# Mutating a minibinder against a CopG family regulator

The target was a CopG family transcriptional regulator from unclassified Betaproteobacteria.

Target sequence: MTTLEIKLSLPDQLASQAEAAGILTAEGIERLVREALKREAGRRLSAIAKELRSANFTPMSQQELDAEIAAVRAELRLERARSA

Starting binder: MEEEEEEEEEEEEEERRARLFEELKKKIKKDVQIIFELAKEDGEGAEELLQSLMDLMRELYKEAARVPGGPGGRPFLRFLLKIYFKLTEKLEEQ

Backbone model:
Amino acid sequence: MTTLEIKLSLPDQLASQAEAAGILTAEGIERLVREALKREAGRRLSAIAKELRSANFTPMSQQELDAEIAAVRAELRLERARSA
Amino acid sequence: MEEEEEEEEEEEEEERRARLFEELKKKIKKDVQIIFELAKEDGEGAEELLQSLMDLMRELYKEAARVPGGPGGRPFLRFLLKIYFKLTEKLEEQ
């Protein structure tokens, strides 16, 4: 657990609105940090998907994709059996 | 001579592509871990967050399935599929 001390200087209107919304509490700030981290991680993953889409690749056949899916599922079942 | 140059260019292209996929794997693993750790602490919000992550991973592996065979493409697809199916297992445990 990490304790942080942060001093903020906010414009008066923004500070008033944030306080009224219950954001400027320890719980409120933690929620904002969690939401920001989720949003940014999701945005980066989505950007990678768009980058792959813009690449001019030749699609794998559905039969090939199904074979890869089956192989991974079998591998994961084996891993679970070993861990049990 | 012309064949040698073609082989060297193809090998350099394959190395570049493999490096790209390794970089992408690192970025994806980091961001998935961030979301997964946050989901573990969310309680009721965890299912919704994991469902969103699963949807993103589905999009990612579908795009990766467009990559033809080669040293980086198939392992990259399998990496994404592993993440996706581990997420479906976690959602089924919820």
């Amino acid at each position: 657990m990490t304790t942080l001390e942060i001093k903020l200087s906010l414009p008066d209107q923004l500070a008033s609105q944030a306080e009224a919304a219950g954001i400027l509490t320890a719980e409120g700030i933690e929620r904002l940090v969690r939401e920001a981290l989720k949003r940014e991680a999701g945005r980066r993953l989505s950007a990678i998907a768009k980058e792959l889409r813009s690449a001019n690749f030749t699609p794998m056949s559905q039969q090939e994709l199904d074979a890869e899916i089956a192989a991974v599922r079998a591998e994961l079942r084996l891993e679970r059996a070993r861990s049990a | 001579m012309e064949e040698e140059e073609e082989e060297e260019e193809e090998e350099e292209e394959e190395e570049r592509r493999a490096r790209l996929f390794e970089e992408l794997k690192k970025k994806i693993k980091k961001d998935v871990q961030i979301i997964f750790e946050l989901a573990k602490e969310d309680g009721e919000g965890a299912e919704e967050l994991l469902q969103s992550l699963m949807d993103l991973m589905r999009e990612l592996y579908k795009e990766a399935a467009r990559v033809p065979g080669g040293p980086g493409g198939r392992p990259f697809l399998r990496f994404l599929l592993k993440i996706y199916f581990k997420l479906t297992e976690k959602l089924e445990e919820q």

All structures and binding effects described here were computed rather than measured.

## Round 1: Leu24Ile + Lys27Glu

Binder Leu24 packed against target Ile48, which Lys27 only grazed. Changing them to isoleucine and glutamate was predicted to weaken binding. Both new residues touched Ile48, and Glu27 formed a salt bridge with target Arg44, so the contacts did not explain the setback.

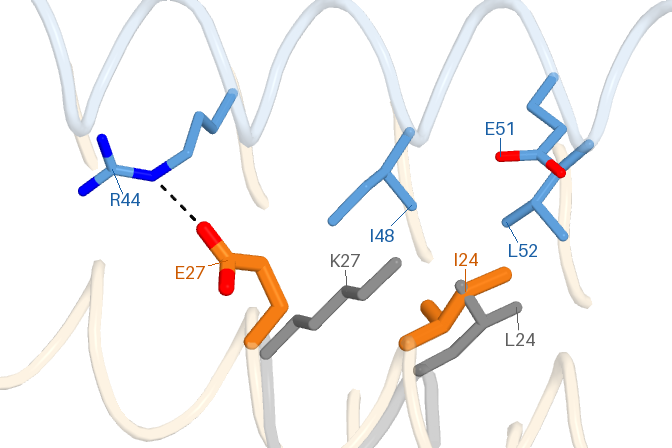
Leu24Ile + Lys27Glu near target Arg44, Ile48, Glu51 and Leu52, with old side chains gray, new ones orange and target residues blue. In every panel, a dashed line is a polar contact in that particular model; only those that persist from model to model count as bonds in the text.

## Round 2: Ile34Tyr + Lys82Met

Binder Ile34 brushed target Leu37, Ala41 and Arg44, while Lys82 touched target Val72 and paired with Glu75. The calculation strongly disfavored these mutations. Tyr34 packed on Leu37, and Met82 on Val72, Glu75 and Leu76. Added nonpolar contact may not have compensated for the lost salt bridge, or tyrosine may have been too bulky.

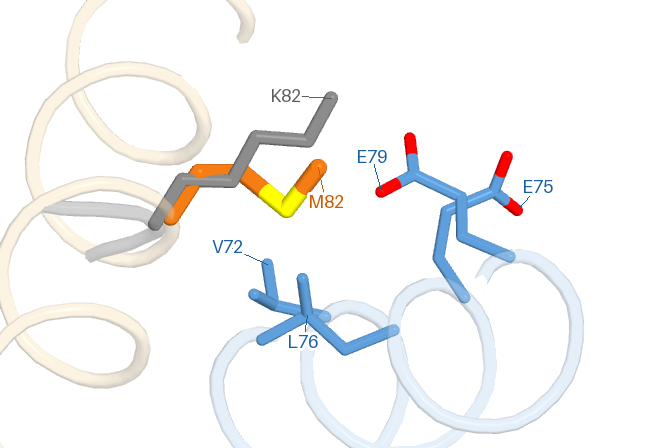
Lys82Met with target Val72, Glu75, Leu76 and Glu79.

## Round 3: Leu60Tyr + Glu63Pro + Arg66Asn + Leu81His

Binder Leu60 contacted target Leu45, Ile48 and Ala49; Glu63 touched target Ala49 and Leu52 and paired with Arg53. Binder Arg66 skimmed the target's loop, and Leu81 sat against target Glu68, Ile69 and Val72.

Together, the mutations were predicted to weaken binding greatly, and no reliable complex emerged. Proline could have disrupted the binder's second helix, and polar rings may have suited the leucine sites poorly.

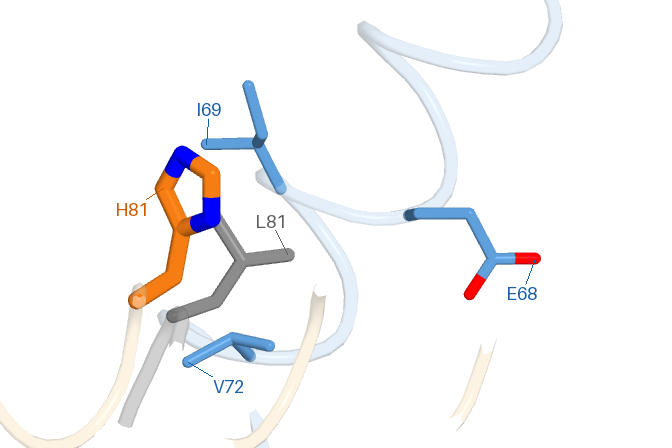
Leu81His with target Glu68, Ile69 and Val72.

## Round 4: Leu20Arg + Lys27Ile + Leu60Ile + Arg66Ser

Binder Leu20 had no consistent partner, Lys27 and Arg66 made only glancing contacts, and Leu60 lay on target Leu45, Ile48 and Ala49. This combination was predicted to strengthen binding and became the incumbent.

Arg20 formed a salt bridge with target Glu51, Ile27 packed on target Ile48, and Ile60 retained Leu45 and Ala49. Ser66 touched target Phe57 and made a backbone hydrogen bond with target Thr58. Engaging three underused positions probably helped, although no mutation could be credited alone.

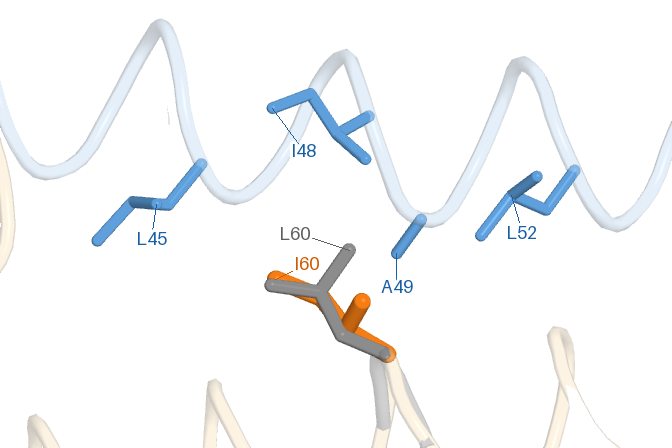
Leu60Ile with target Leu45, Ile48, Ala49 and Leu52.

## Round 5: Ala64Val + Pro68Ser

Binder Ala64 scarcely reached target Leu52, and Pro68 rested on target Phe57. The calculation disfavored the pair relative to the incumbent. Val64 gained nothing, Ser68 touched target Met60 instead, and binder Ser66 also lost Phe57. Proline's rigid ring may have held the binder's loop against that aromatic side chain.

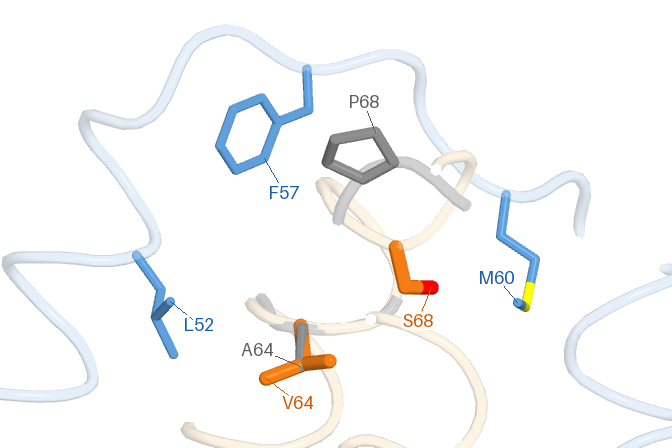
Ala64Val + Pro68Ser with target Leu52, Phe57 and Met60.

## Round 6: Arg17Met + Leu24Ala + Asp31Lys + Ala65Glu

Binder Arg17 touched target Phe57, and Leu24 touched target Ile48. Binder Asp31 lay against target Ala41 and Leu45 and paired with Arg44, while Ala65 met target Leu65 and hydrogen-bonded to Met60 through the backbone.

Predicted binding weakened sharply, leaving no trustworthy pose. Lysine facing Arg44 would replace attraction with repulsion, though lost packing at position 24 or a charge at 65 could also have contributed.

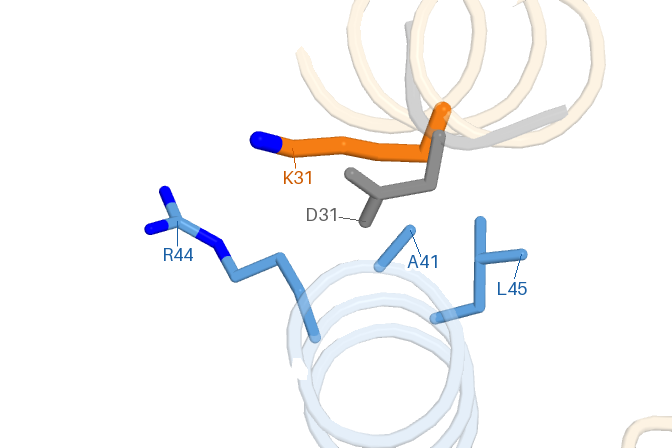
Asp31Lys with target Ala41, Arg44 and Leu45.

## Round 7: Leu38Tyr + Glu41Gln

Binder Leu38 packed on target Arg34, Leu37 and Lys38, and Glu41 formed a salt bridge with Arg34. The calculation favored the two mutations, and both were carried forward in a new incumbent.

Tyr38 kept all three partners, and Gln41 still touched Arg34 without the charge pairing. Nearby, binder Asp42 gained a salt bridge to target Arg31, and binder Ile34 settled on target Ala41. A broad ring can lie along arginine and lysine side chains, so the pair may have seated this end of the helix better.

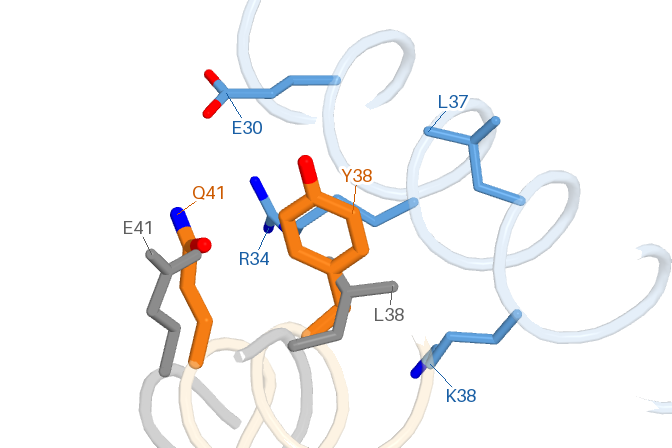
Leu38Tyr + Glu41Gln with target Glu30, Arg34, Leu37 and Lys38.

## Round 8: Ala65Ile + Val67Ala

Binder Ala65 hydrogen-bonded to the backbone of target Met60, and Val67 packed on target Phe57. These substitutions were predicted to weaken binding. Ile65 touched target Thr58, Pro59 and Met60 but lacked the hydrogen bond, while Ala67 hardly reached Phe57. Contacts shifted along the second helix too, suggesting that the bulkier isoleucine had displaced the binder.

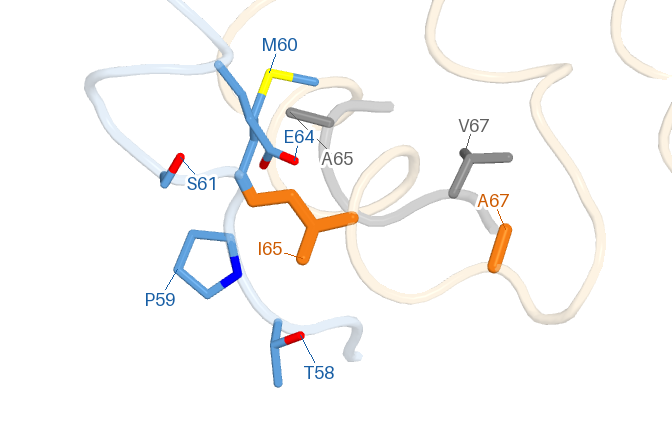
Ala65Ile + Val67Ala with target Thr58, Pro59, Met60, Ser61 and Glu64, the old binder overlaid on the new pose.

## Round 9: Ile35Leu + Glu63Ala

Binder Ile35 contacted target Ala41, while Glu63 touched target Leu52 and paired with Arg53. The result was heavily disfavored by the calculation. Leu35 added target Lys38, but Ala63 kept only Leu52, and binder Asp42 lost its link to target Arg31. Removing two salt bridges plausibly outweighed the extra packing.

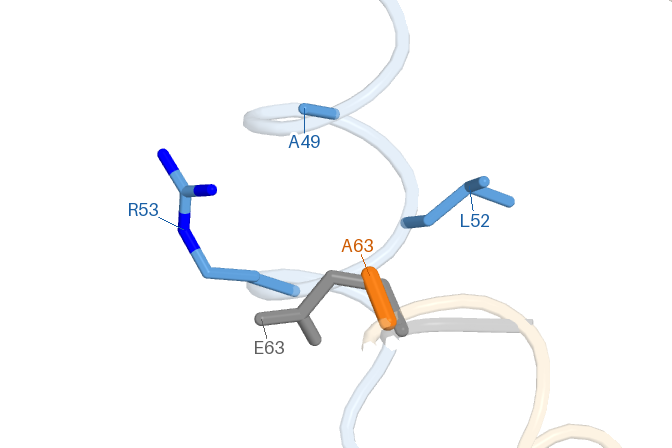
Glu63Ala with target Ala49, Leu52 and Arg53.

## Round 10: Tyr38Leu + Leu49Ile + Ser66Arg + Arg74Lys

Binder Tyr38 covered target Arg34, Leu37 and Lys38, and Leu49 also touched Lys38. Binder Ser66 met target Phe57 and Thr58, while Arg74 touched target Met60 and paired with Glu68. A large weakening of binding was predicted.

Leu38 kept its partners, but Ile49 nearly lost Lys38, Arg66 left Phe57, and Lys74 switched its salt bridge to target Glu64. The bridge from binder Asp42 to target Arg31 also vanished. Several modest losses may have accumulated.

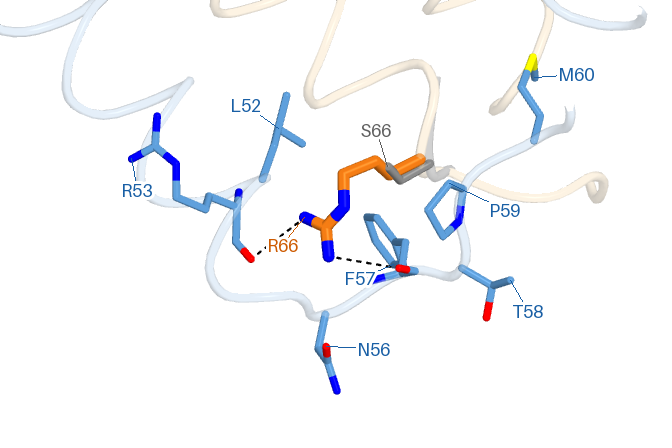
Ser66Arg with target Leu52, Arg53, Asn56, Phe57, Thr58, Pro59 and Met60.

## Round 11: Glu59Phe + Phe76Leu

Binder Glu59 touched target Ala49 and paired with Arg53, and Phe76 packed on target Leu52. The calculation strongly disfavored this variant and could not place it with confidence. Phenylalanine could not replace the acid's charge, and the smaller leucine may have left a gap beside Leu52.

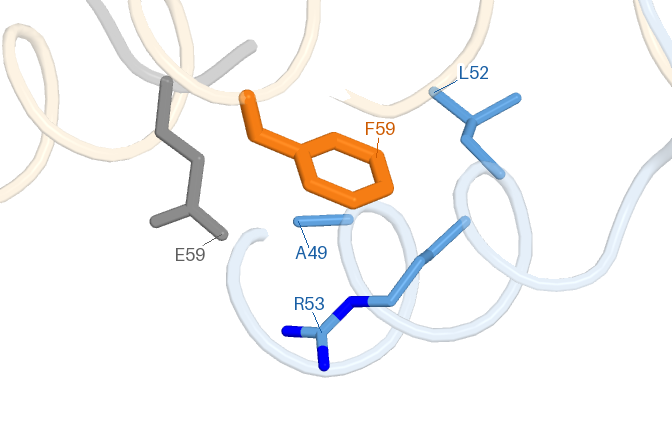
Glu59Phe with target Ala49, Leu52 and Arg53.

## Round 12: Ser66Asp + Leu81Phe

Binder Ser66 engaged target Phe57 and Thr58, and Leu81 contacted target Glu68, Ile69 and Val72. Binding was predicted to be much weaker. Asp66 barely met Phe57, and the backbone hydrogen bonds to target Thr58 and Met60 both disappeared. Phe81 traded Glu68 for target Leu65. Either the charge or the larger ring could have pushed the loop out of alignment.

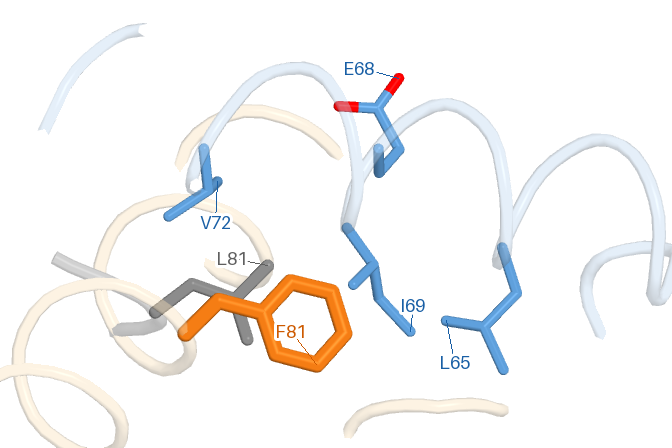
Leu81Phe with target Leu65, Glu68, Ile69 and Val72.

## Round 13: Arg20Met + Ile34Phe + Asp42Ser + Leu56Ile

Binder Arg20 paired with target Glu51, and Asp42 with target Arg31, Arg34 and Lys38. Binder Ile34 packed on target Leu37 and Ala41, and Leu56 on target Leu45 and Ser46.

The set was strongly disfavored by the calculation. Met20 and Ser42 had no lasting contacts, Phe34 kept only Leu37, and Ile56 only Leu45. The lost charge pairs were a likely cause, compounded by thinner packing.

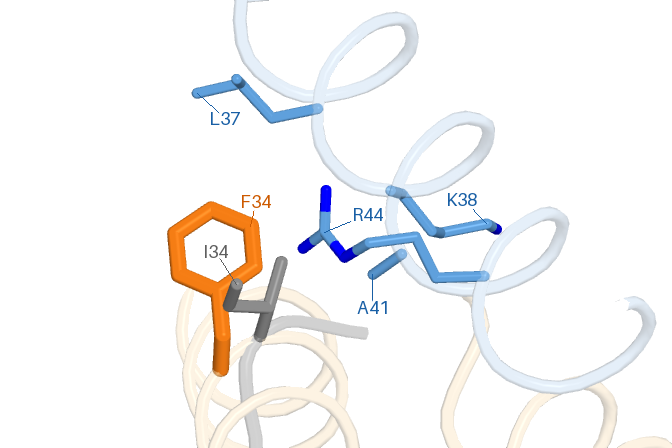
Ile34Phe with target Leu37, Lys38, Ala41 and Arg44.

## Round 14: Tyr38Asp + Gln41Trp + Phe76Tyr + Leu81Trp

Binder Tyr38 and Gln41 both touched target Arg34, with Tyr38 also covering Leu37 and Lys38. Binder Phe76 met target Leu52, and Leu81 met target Glu68, Ile69 and Val72. The mutations were predicted to weaken binding severely, and no dependable pose remained. Aspartate would offer little packing surface, while the three enlarged side chains may have crowded the interface.

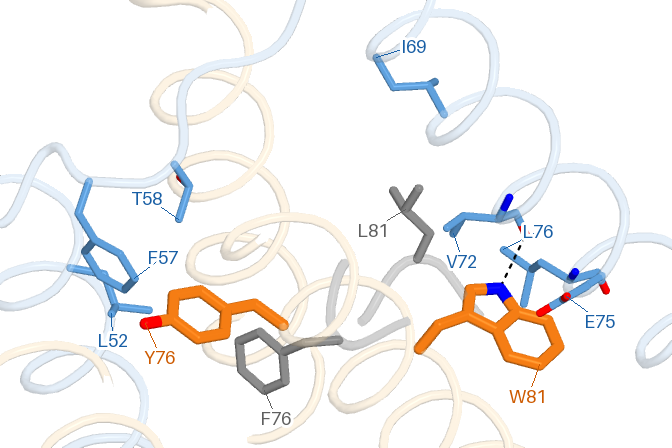
Phe76Tyr + Leu81Trp with target Leu52, Phe57, Thr58, Ile69, Val72, Glu75 and Leu76.

## Round 15: Asp31Met + Ile35Leu + Arg78Tyr + Leu81Trp

Binder Asp31 and Arg78 paired with target Arg44 and Glu68, respectively; Ile35 touched target Ala41, and Leu81 lay beside target Ile69 and Val72. The calculation disfavored this combination by a wide margin, yielding no credible complex. Two salt bridges were no longer possible, and tryptophan may have overfilled the leucine's site.

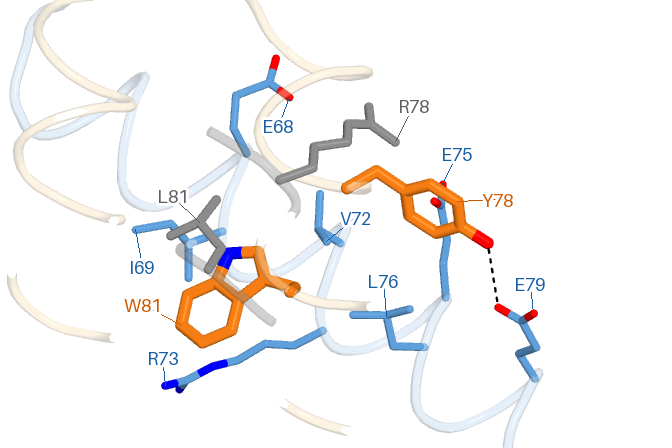
Arg78Tyr + Leu81Trp with target Glu68, Ile69, Val72, Arg73, Glu75, Leu76 and Glu79.

## Round 16: Arg20Lys + Phe21Arg

Binder Arg20 paired with target Glu51, and Phe21 lightly touched target Leu52. Predicted binding became far weaker. Neither new residue held a target contact. Lysine preserved the charge but perhaps lacked arginine's reach, and losing Phe21 may have disturbed the binder's own packing.

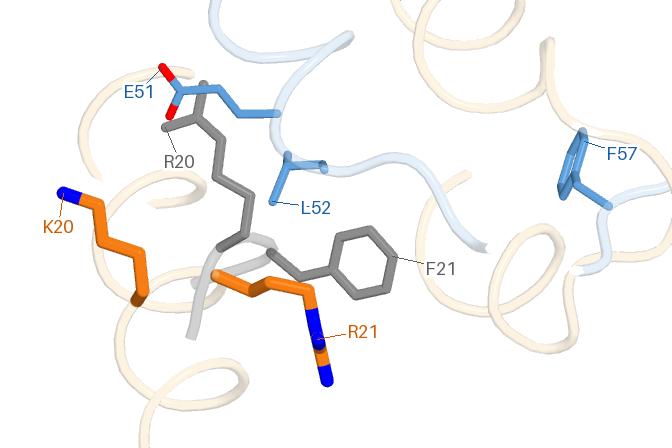
Arg20Lys + Phe21Arg with target Glu51, Leu52 and Phe57.

## Round 17: Leu81Phe + Lys86Glu

Binder Leu81 packed on target Glu68, Ile69 and Val72, and Lys86 on target Leu76. The calculation strongly disfavored the pair. Phe81 retained only Val72, Glu86 lost touch with the target, and several second-helix contacts disappeared. Extra bulk at position 81 may have shifted the binder.

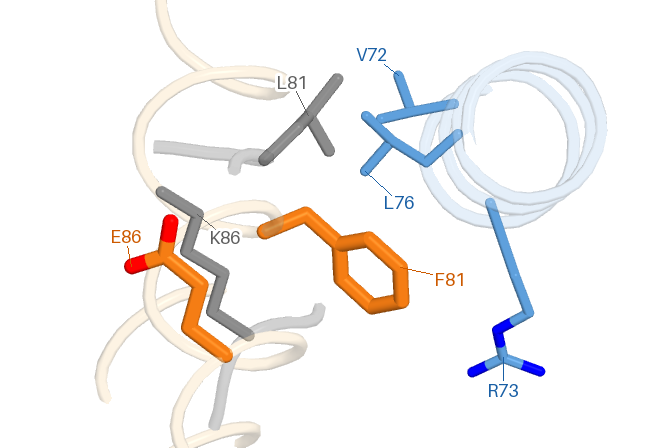
Leu81Phe + Lys86Glu with target Val72, Arg73 and Leu76, the old binder overlaid on the new pose.

## The resulting design

The round 7 incumbent was the best overall, carrying Leu20Arg + Lys27Ile + Leu38Tyr + Glu41Gln + Leu60Ile + Arg66Ser. It was predicted to bind much more strongly than the starting design, with a confidently modelled interface.

Final binder: MEEEEEEEEEEEEEERRARRFEELKKIIKKDVQIIFEYAKQDGEGAEELLQSLMDLMREIYKEAASVPGGPGGRPFLRFLLKIYFKLTEKLEEQ

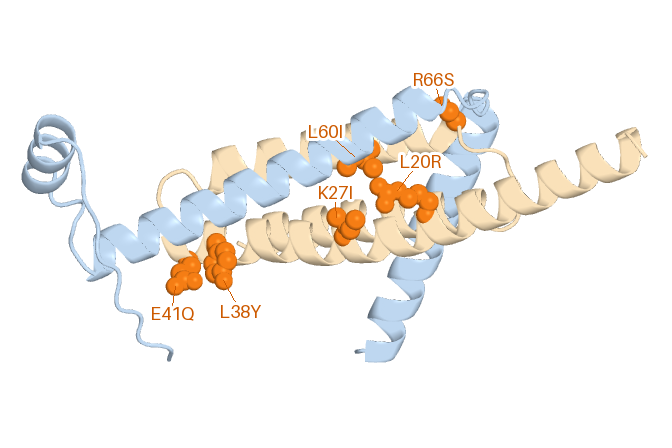
The final complex, with the target pale blue, the binder pale orange and side chains differing from the start as orange spheres.

## What this target wants from a binder

The predictions favored a nonpolar center: binder Leu24, Ile27, Ile28, Leu56 and Ile60 around target Leu45 and Ile48, with Phe76 on target Leu52. Complementary charges surrounded it. Binder acids at 31, 42, 59 and 63 met target Arg44, the Arg31/Arg34/Lys38 cluster and Arg53. Binder arginines at 20, 74 and 78 met target Glu51 and Glu68, and Lys82 met target Glu75.

Along the target's loop, the calculation preferred small residues at binder positions 65 and 66, which hydrogen-bonded through the backbone, and Val67 and Pro68 against target Phe57. Tyrosine at binder position 38, alongside Gln41, suited the patch around target Arg34.

The predictions argued against stripping these charge pairs, shortening Arg20 to lysine, or replacing binder Ile34 or Leu81 with aromatic rings. Because every round combined mutations, these position-by-position preferences remained inferences.